# An antibody Fv against the thioredoxin domain of CDSP32

The target is the thioredoxin domain of the chloroplastic thioredoxin-like protein CDSP32 from Arabidopsis thaliana.

Target sequence: HEEEGIEPDQLMGDVLYYGDNHSAVVQLHGRPDVEKLIDENRTGGKLIVLDVGLKHCGPCVKVYPTVLKLSRSMSETVVFARMNGDENDSCMEFLKDMNVIEVPTFLFIRDGEIRGRYVGSGKGELIGEILRYSGV

Starting Fv, with heavy (HC) and light (LC) chains each numbered sequentially: VH: EVQLVESGGGLIQPGGSLRLSCAASGLTFKYYLMSWVRQAPGKGLEWVSVILMPWMYNYADSVKGRFTISRDNSKNTLYLQMNSLRAEDTAVYYCARYGDNFDSWGQGTLVTVSS VL: DIQMTQSPSSLSASVGDRVTITCQASQDILAFLNWYQQKPGKAPKLLIYDATNLQTGVPSRFSGSGSGTDFTFTISSLQPEDIATYYCQQYYDFRYTFGQGTRLEIK

Predicted complex (target, then binder):
Amino acid sequence: HEEEGIEPDQLMGDVLYYGDNHSAVVQLHGRPDVEKLIDENRTGGKLIVLDVGLKHCGPCVKVYPTVLKLSRSMSETVVFARMNGDENDSCMEFLKDMNVIEVPTFLFIRDGEIRGRYVGSGKGELIGEILRYSGV
Amino acid sequence: EVQLVESGGGLIQPGGSLRLSCAASGLTFKYYLMSWVRQAPGKGLEWVSVILMPWMYNYADSVKGRFTISRDNSKNTLYLQMNSLRAEDTAVYYCARYGDNFDSWGQGTLVTVSS
Amino acid sequence: DIQMTQSPSSLSASVGDRVTITCQASQDILAFLNWYQQKPGKAPKLLIYDATNLQTGVPSRFSGSGSGTDFTFTISSLQPEDIATYYCQQYYDFRYTFGQGTRLEIK
């Protein structure tokens, strides 16, 4: 039944805009995936940066190369993930529960808790917020 | 096949209100951006409003504060509540779905605002 | 708002001519641009999506090119049935603005 929430044109659209090479960025497809990622990183002190976007979002697509680069360069201290909020019901419910009303929104999660967020697509601001929530 | 059918247009006096509906079929409605686009007689296309989720929408500056877009995913229906109507709101109003490799447009419904 | 400037506003051409219409965005919109055809009394019809991709069922004489701020729509050999108004539309940011339109007539 998970397949009911992923239509072929949604998958084709994602590859068209974000590509098929995601480096170390974990692809999340619903709330169970988010919970699993949080559980896997509850210890060890890594920050999770969850990039919440949409399939058709220019600013989301424009900032994604920066997310890809950071996912490689910061892999020792940060886990990067992404979710398209319009992919399926689970993703849409997640956005509702997190009060995401604008995209992209970056959620900062550490030690099993959401510590804050950044709404926007500014490279410098994103990096600054990542360093802030990393405790450096 | 995707079909979109608008209704609710008509003749109204300035300052009046009107509610447009767009019935959708042939798609999983809740996953798609829906938009209202209008065209004044003899003029070009003008985007009016867009909605993805009930809490995620936007408006053209010319209608912000007067028009409200909404959707009822259980009824596969898109709405546009138009308040404080002005003569410049006279247009054919189209609903449109935006998807990756295709889009769908309704036939349009005429709204005429005149004394 | 992202402004979409379309040129020319109208043009006349003969059957068989190459027709070129341009669209300029006021900021970088990557390739988030569509081209539409609209015949009188009808809803618009999508011809080109994502700046360069031909929609299913659209004749191959239609094409699009460009990215960033400058986009071009071309009809390689104009046909009588191509009489219409053509619009570009950006969908980069949750505000889907259109160009002013180009009315195409056959001489």

All structures here are models, and every binding effect is a prediction drawn from them, not a measurement.

## Light-chain loops and CDR-H1

The first variant is LC D28S + LC D50S + LC Y92N. In the starting design, LC Asp28 forms a salt bridge with target Lys62, LC Asp50 hydrogen-bonds to target Tyr17, and LC Tyr92 covers target Gly58 and Pro59, with a backbone hydrogen bond to Gly58. Introducing these swaps sharply lowers predicted affinity. No reliable binding geometry emerges, so the loss cannot be traced to any one swap.

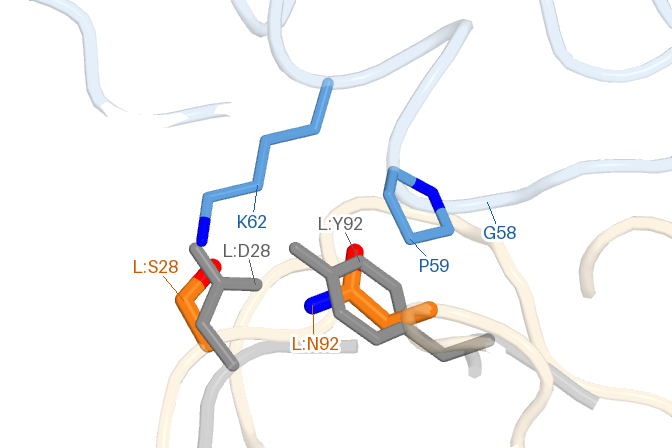
LC Y92N and LC D28S near target Gly58, Pro59 and Lys62, with old side chains gray, new ones orange and target residues blue. Throughout, dashed lines are the polar contacts of just the one model drawn; the text follows the consensus of the predictions, so the two can differ.

In HC Y31L + HC F102G + LC Y91K, the outgoing HC Tyr31 contacts target Gly5, Asn88 and Met92 and hydrogen-bonds to Asp89. HC Phe102 grazes target Asp9, and LC Tyr91 hydrogen-bonds to target Tyr17. This variant should bind more tightly than the starting design, and it becomes the parent. HC Leu31 retains Met92, the other new residues make no persistent contact, and LC Phe94 now meets target Leu54, Cys57 and Val103. That added nonpolar contact may outweigh the lost hydrogen bonds.

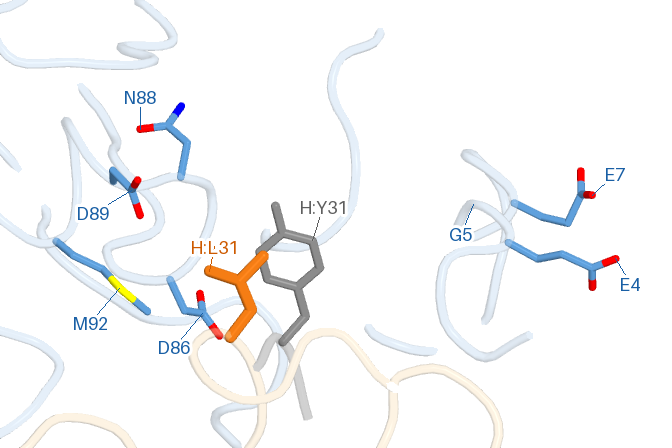
HC Y31L beside target Gly5, Asn88, Asp89 and Met92.

## CDR-H2 and CDR-L1

HC M53L replaces a CDR-H2 methionine lying against target Gly85, Met92 and Leu95. Given this swap, the variant is expected to roughly equal the parent, which stays. Leucine keeps only Met92, but HC Leu31 gains target Asn88 and HC Trp55 gains target Ile101, which may compensate.

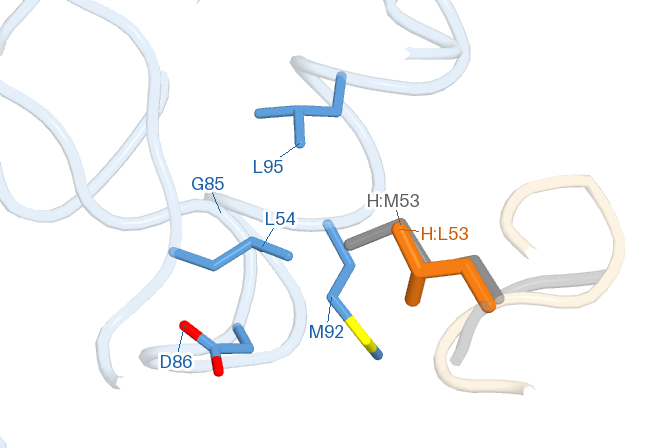
HC M53L among target Gly85, Met92 and Leu95.

HC R97Y + LC L30H changes a CDR-H3 arginine with no lasting target contact and a CDR-L1 leucine resting on target Val61 and Lys62. Under these swaps, predicted binding is worse. The binder shifts, LC His30 keeps only Lys62, and HC Met56 loses target Leu54. A polar ring may suit Val61 less well than leucine does, though HC Tyr97, still out of contact, could act indirectly.

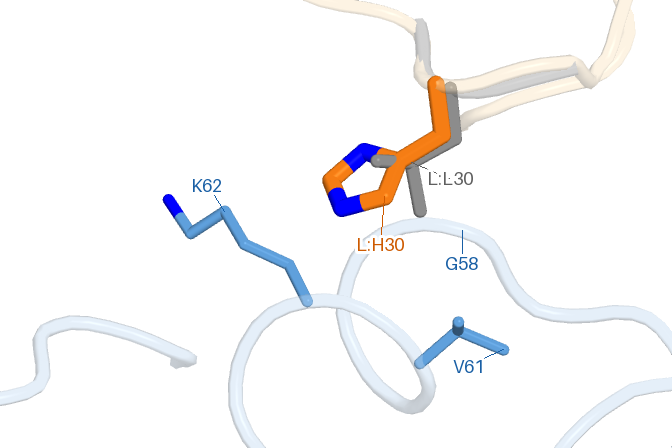
LC L30H next to target Val61 and Lys62.

HC L52P alters a CDR-H2 leucine touching target Leu54 and Asp86. In the modeled complex this is an affinity-enhancing change, and it is carried forward. Proline keeps Leu54 as the binder shifts, and HC Lys30 settles against target Asp89, while HC Met53 loses target Leu95 and HC Met56 loses Leu54. These contacts do not explain the gain; proline may restrain the loop in a useful shape.

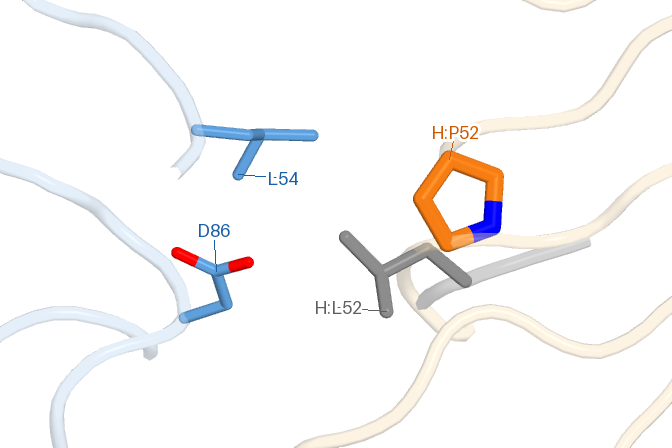
HC L52P beside target Leu54 and Asp86.

LC A31Y enlarges a CDR-L1 residue that only brushes target Pro8 and Met12. Predicted binding remains comparable, and the swap is not kept. The tyrosine reaches target Leu16, HC Asp100 forms a salt bridge with target Lys55, and the HC Gly99 backbone bonds to target His56. LC Phe32 and LC Asp50 both lose Met12, so gains and losses may cancel.

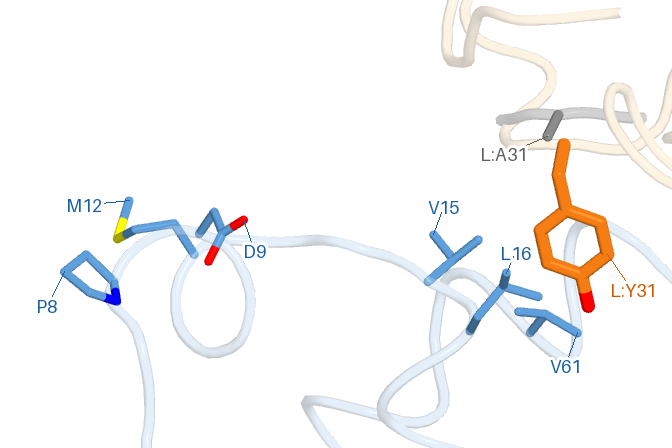
LC A31Y near target Pro8, Met12 and Leu16.

## Aromatic positions on both chains

HC W55L + LC Y92H + LC F94M replaces three aromatic residues. HC Trp55 lies against target Met92, Leu95, Lys96 and Ile101 and hydrogen-bonds to the Val100 backbone. LC Tyr92 covers target Gly58 and Pro59, and LC Phe94 contacts target Leu54, Cys57 and Val103. Introducing the set greatly lowers predicted affinity. The binder docks differently, with HC Leu55 at target Glu35 and Asp39, LC His92 at target Arg117, and LC Met94 at target Met98 and Ile114. Leucine has neither tryptophan's broad face nor its ring NH, which may help explain why the original site is abandoned.

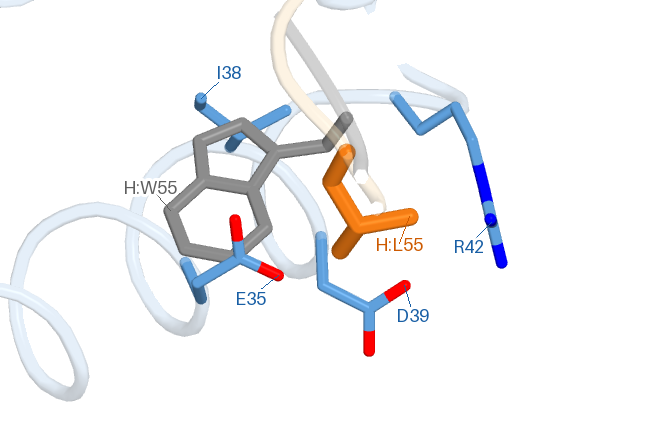
HC W55L near target Glu35 and Asp39, with the parent superposed on the variant's pose.

In HC L31F + HC G99Y + LC F94L, the parent's HC Leu31 touches target Asn88, HC Gly99 skims target His56, and LC Phe94 meets target Leu54, Cys57 and Val103. The variant should bind about as well as the parent and is not adopted. HC Phe31 spreads across target Glu4, Gln10, Asn88 and Met92, while HC Tyr99 still only skims His56. LC Leu94 loses contact, and LC Phe32 loses target Met12 and Cys57. Heavy-chain gains plausibly offset light-chain losses.

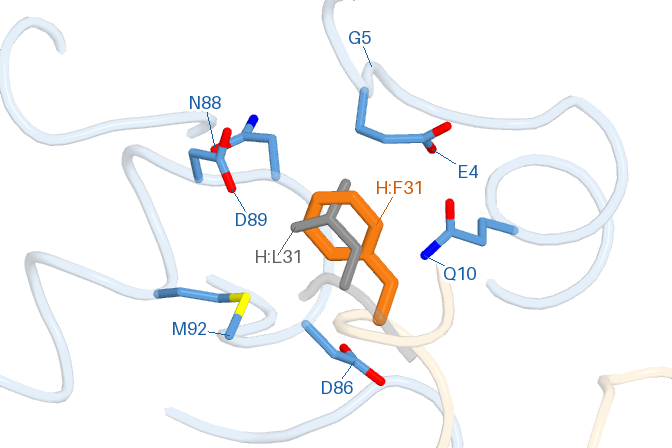
HC L31F among target Glu4, Gln10, Asn88 and Met92.

LC F32Y adds a hydroxyl to a CDR-L1 ring nestled against target Met12, His56, Cys57, Gly58 and Val61. Given this single swap, the variant is expected to fall far short of the parent. The binder moves, and the tyrosine lies against target Asn99, Ile101 and Arg117, hydrogen-bonding to the backbone of the first two. The original niche probably lacks room or a partner for the hydroxyl.

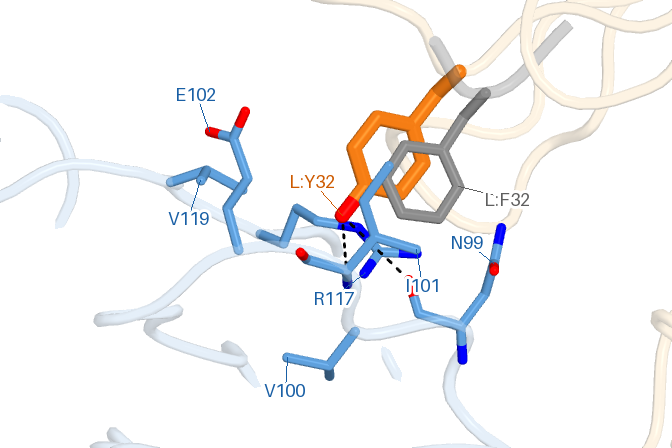
LC F32Y near target Asn99, Ile101 and Arg117, with the parent superposed on the variant's pose.

LC D28Y + LC Y92S + LC F94W changes the salt-bridge partner of target Lys62, the ring over target Gly58 and Pro59, and the ring on target Leu54, Cys57 and Val103. Under these swaps, computed binding is much worse. LC Trp94 preserves its predecessor's contacts, but LC Tyr28 offers Lys62 only a backbone hydrogen bond and LC Ser92 scarcely reaches the target. The lost charge pair and aromatic cover are the likelier causes, though neither is isolated.

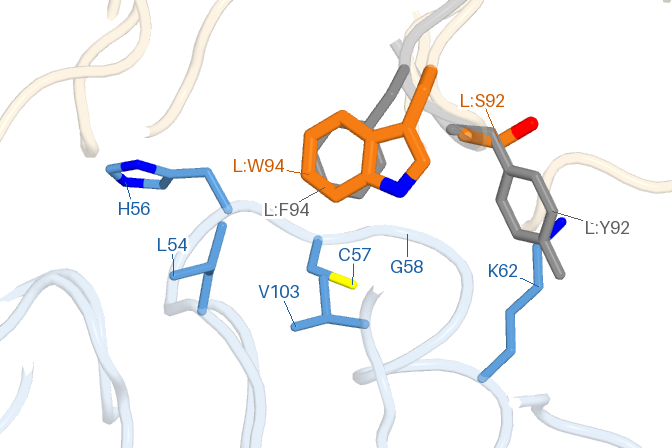
LC F94W and LC Y92S near target Leu54, Cys57, Gly58 and Val103, with the parent superposed on the variant's pose.

HC Y32A + LC L33F alters a residue in each chain's first CDR, neither in steady contact with the target in the parent. For the modeled complex, the pair is an affinity-enhancing change and yields the new parent. Neither new side chain engages the target, but HC Leu31 gains target Asp86 and HC Leu33 gains target His56, while HC Met53 loses target Gly85 and LC Phe94 loses target Val103. The benefit is presumably indirect, through how the loops sit.

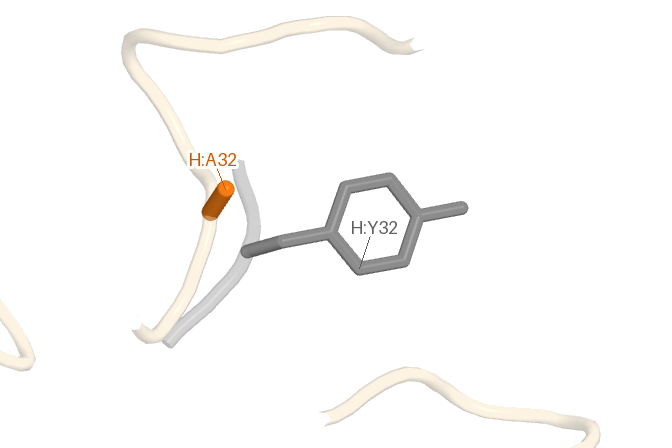
HC Y32A, with no target residue close enough to be drawn.

## Around target Leu54, His56 and Val61

In HC M56K + HC G99Y + LC F94S, the outgoing HC Met56 rests on target Val100 and Ile101, HC Gly99 skims target His56, and LC Phe94 covers target Leu54, His56 and Cys57. Predicted binding deteriorates greatly. The binder shifts, HC Lys56 pairs with target Glu102, HC Tyr99 stays marginal, and LC Ser94 loses contact. A salt bridge seems a poor exchange for the lost nonpolar surface.

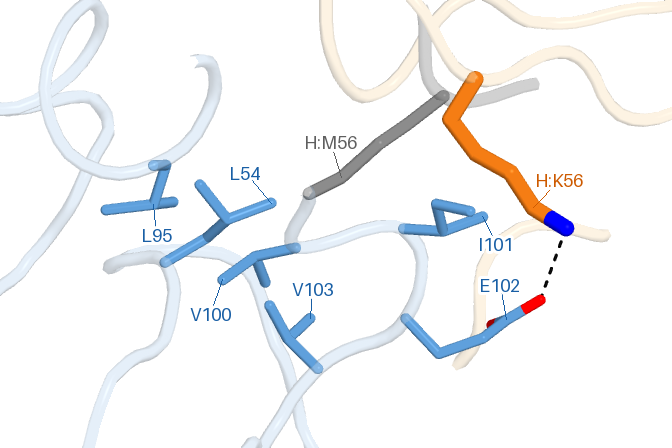
HC M56K near target Val100, Ile101 and Glu102.

LC L30D + LC F94I replaces the leucine on target Met12, Val61 and Lys62 and the ring on target Leu54, His56 and Cys57. Introducing the pair steeply lowers predicted affinity. LC Asp30 only grazes Lys62 despite their opposite charges, and LC Ile94 makes no lasting contact. Both swaps give up nonpolar packing, and either could account for the drop.

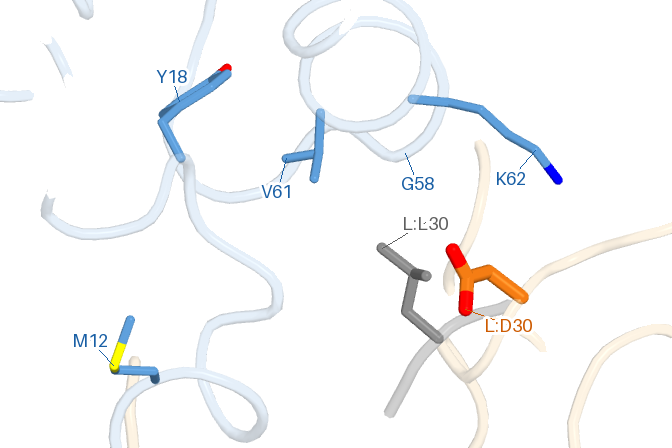
LC L30D beside target Met12, Val61 and Lys62.

LC L30K alone places a positive charge where leucine meets target Met12, Val61 and Lys62. The variant should bind far less tightly than the parent. The Fv adopts another pose, with the lysine against target Val119. Together with the histidine and aspartate variants, this suggests that the site prefers a nonpolar side chain; repulsion from Lys62 may add to the penalty here.

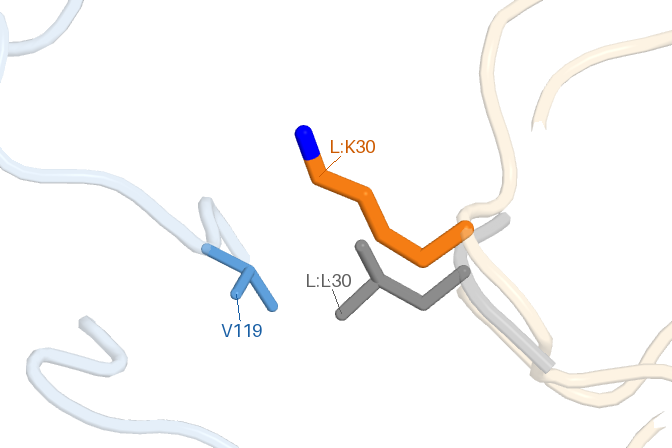
LC L30K near target Val119, with the parent superposed on the variant's pose.

HC L33V + HC P52F + HC G99R changes a leucine touching target His56 and two residues that only brush the target, HC Pro52 at Leu54 and HC Gly99 at His56. Given these swaps, the variant is expected to fall short of the parent. The binder shifts, and HC Phe52 reaches Leu54. HC Arg99 forms a salt bridge with target Asp9 and a hydrogen bond with target Gln10, but approaches the like-charged target Lys55. HC Val33 and HC Asp100 both lose His56, and HC Trp55 loses target Ile101, which may outweigh the additions.

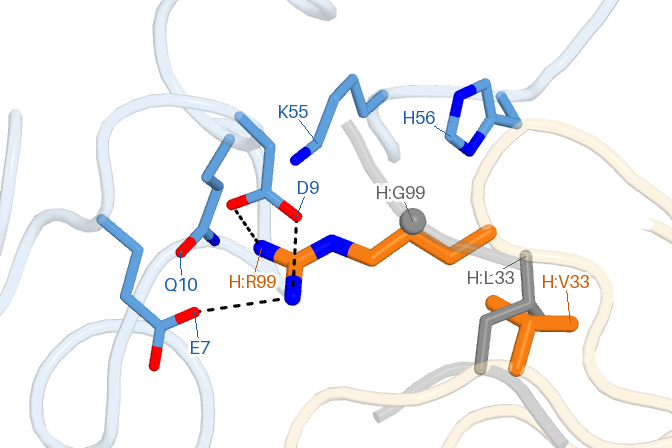
HC G99R and HC L33V near target Asp9, Gln10, Lys55 and His56.

## The interface as a whole

The best design carries HC Y31L + HC Y32A + HC L52P + HC F102G + LC L33F + LC Y91K. It is predicted to bind far better than the starting Fv, through a confidently modeled interface.

Its sequence is: VH: EVQLVESGGGLIQPGGSLRLSCAASGLTFKLALMSWVRQAPGKGLEWVSVIPMPWMYNYADSVKGRFTISRDNSKNTLYLQMNSLRAEDTAVYYCARYGDNGDSWGQGTLVTVSS VL: DIQMTQSPSSLSASVGDRVTITCQASQDILAFFNWYQQKPGKAPKLLIYDATNLQTGVPSRFSGSGSGTDFTFTISSLQPEDIATYYCQQKYDFRYTFGQGTRLEIK

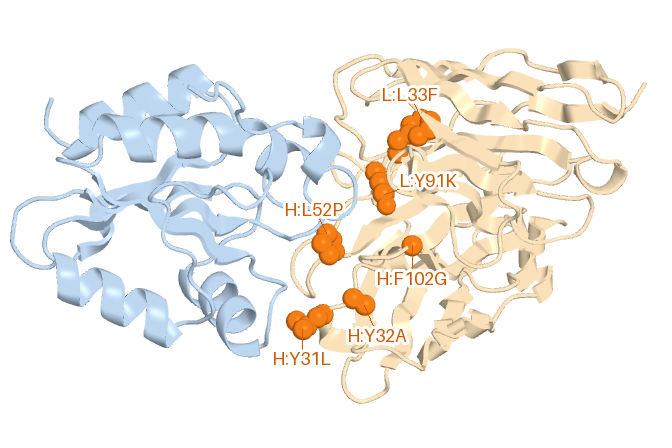
The complete final complex, with the target pale blue, the binder pale orange and side chains that differ from the start as orange spheres.

The predictions favor nonpolar cover over the target surface from Leu54 to Val61. The clearest preferences, from single swaps, are phenylalanine at LC 32 and leucine at LC 30. Combined swaps also support tyrosine at LC 92 over target Gly58 and Pro59, and an aromatic ring at LC 94 over target Leu54 and Cys57, although its loss can apparently be offset.

On the heavy chain, the favored arrangement has Trp55 and Met56 covering the target from Met92 to Ile101, methionine or leucine at position 53, and proline at 52. At the edges, the best model retains salt bridges from LC Asp28 to target Lys62 and from HC Lys30 to target Asp89, while HC Leu33 and HC Asp100 hold target His56.

The predictions argue against a hydroxyl at LC 32, polar or charged residues at LC 30, and trading nonpolar contact for a new salt bridge. Extra contacts alone do not ensure a predicted gain, and swaps that leave the main contact residues intact while adjusting their neighbors can provide one.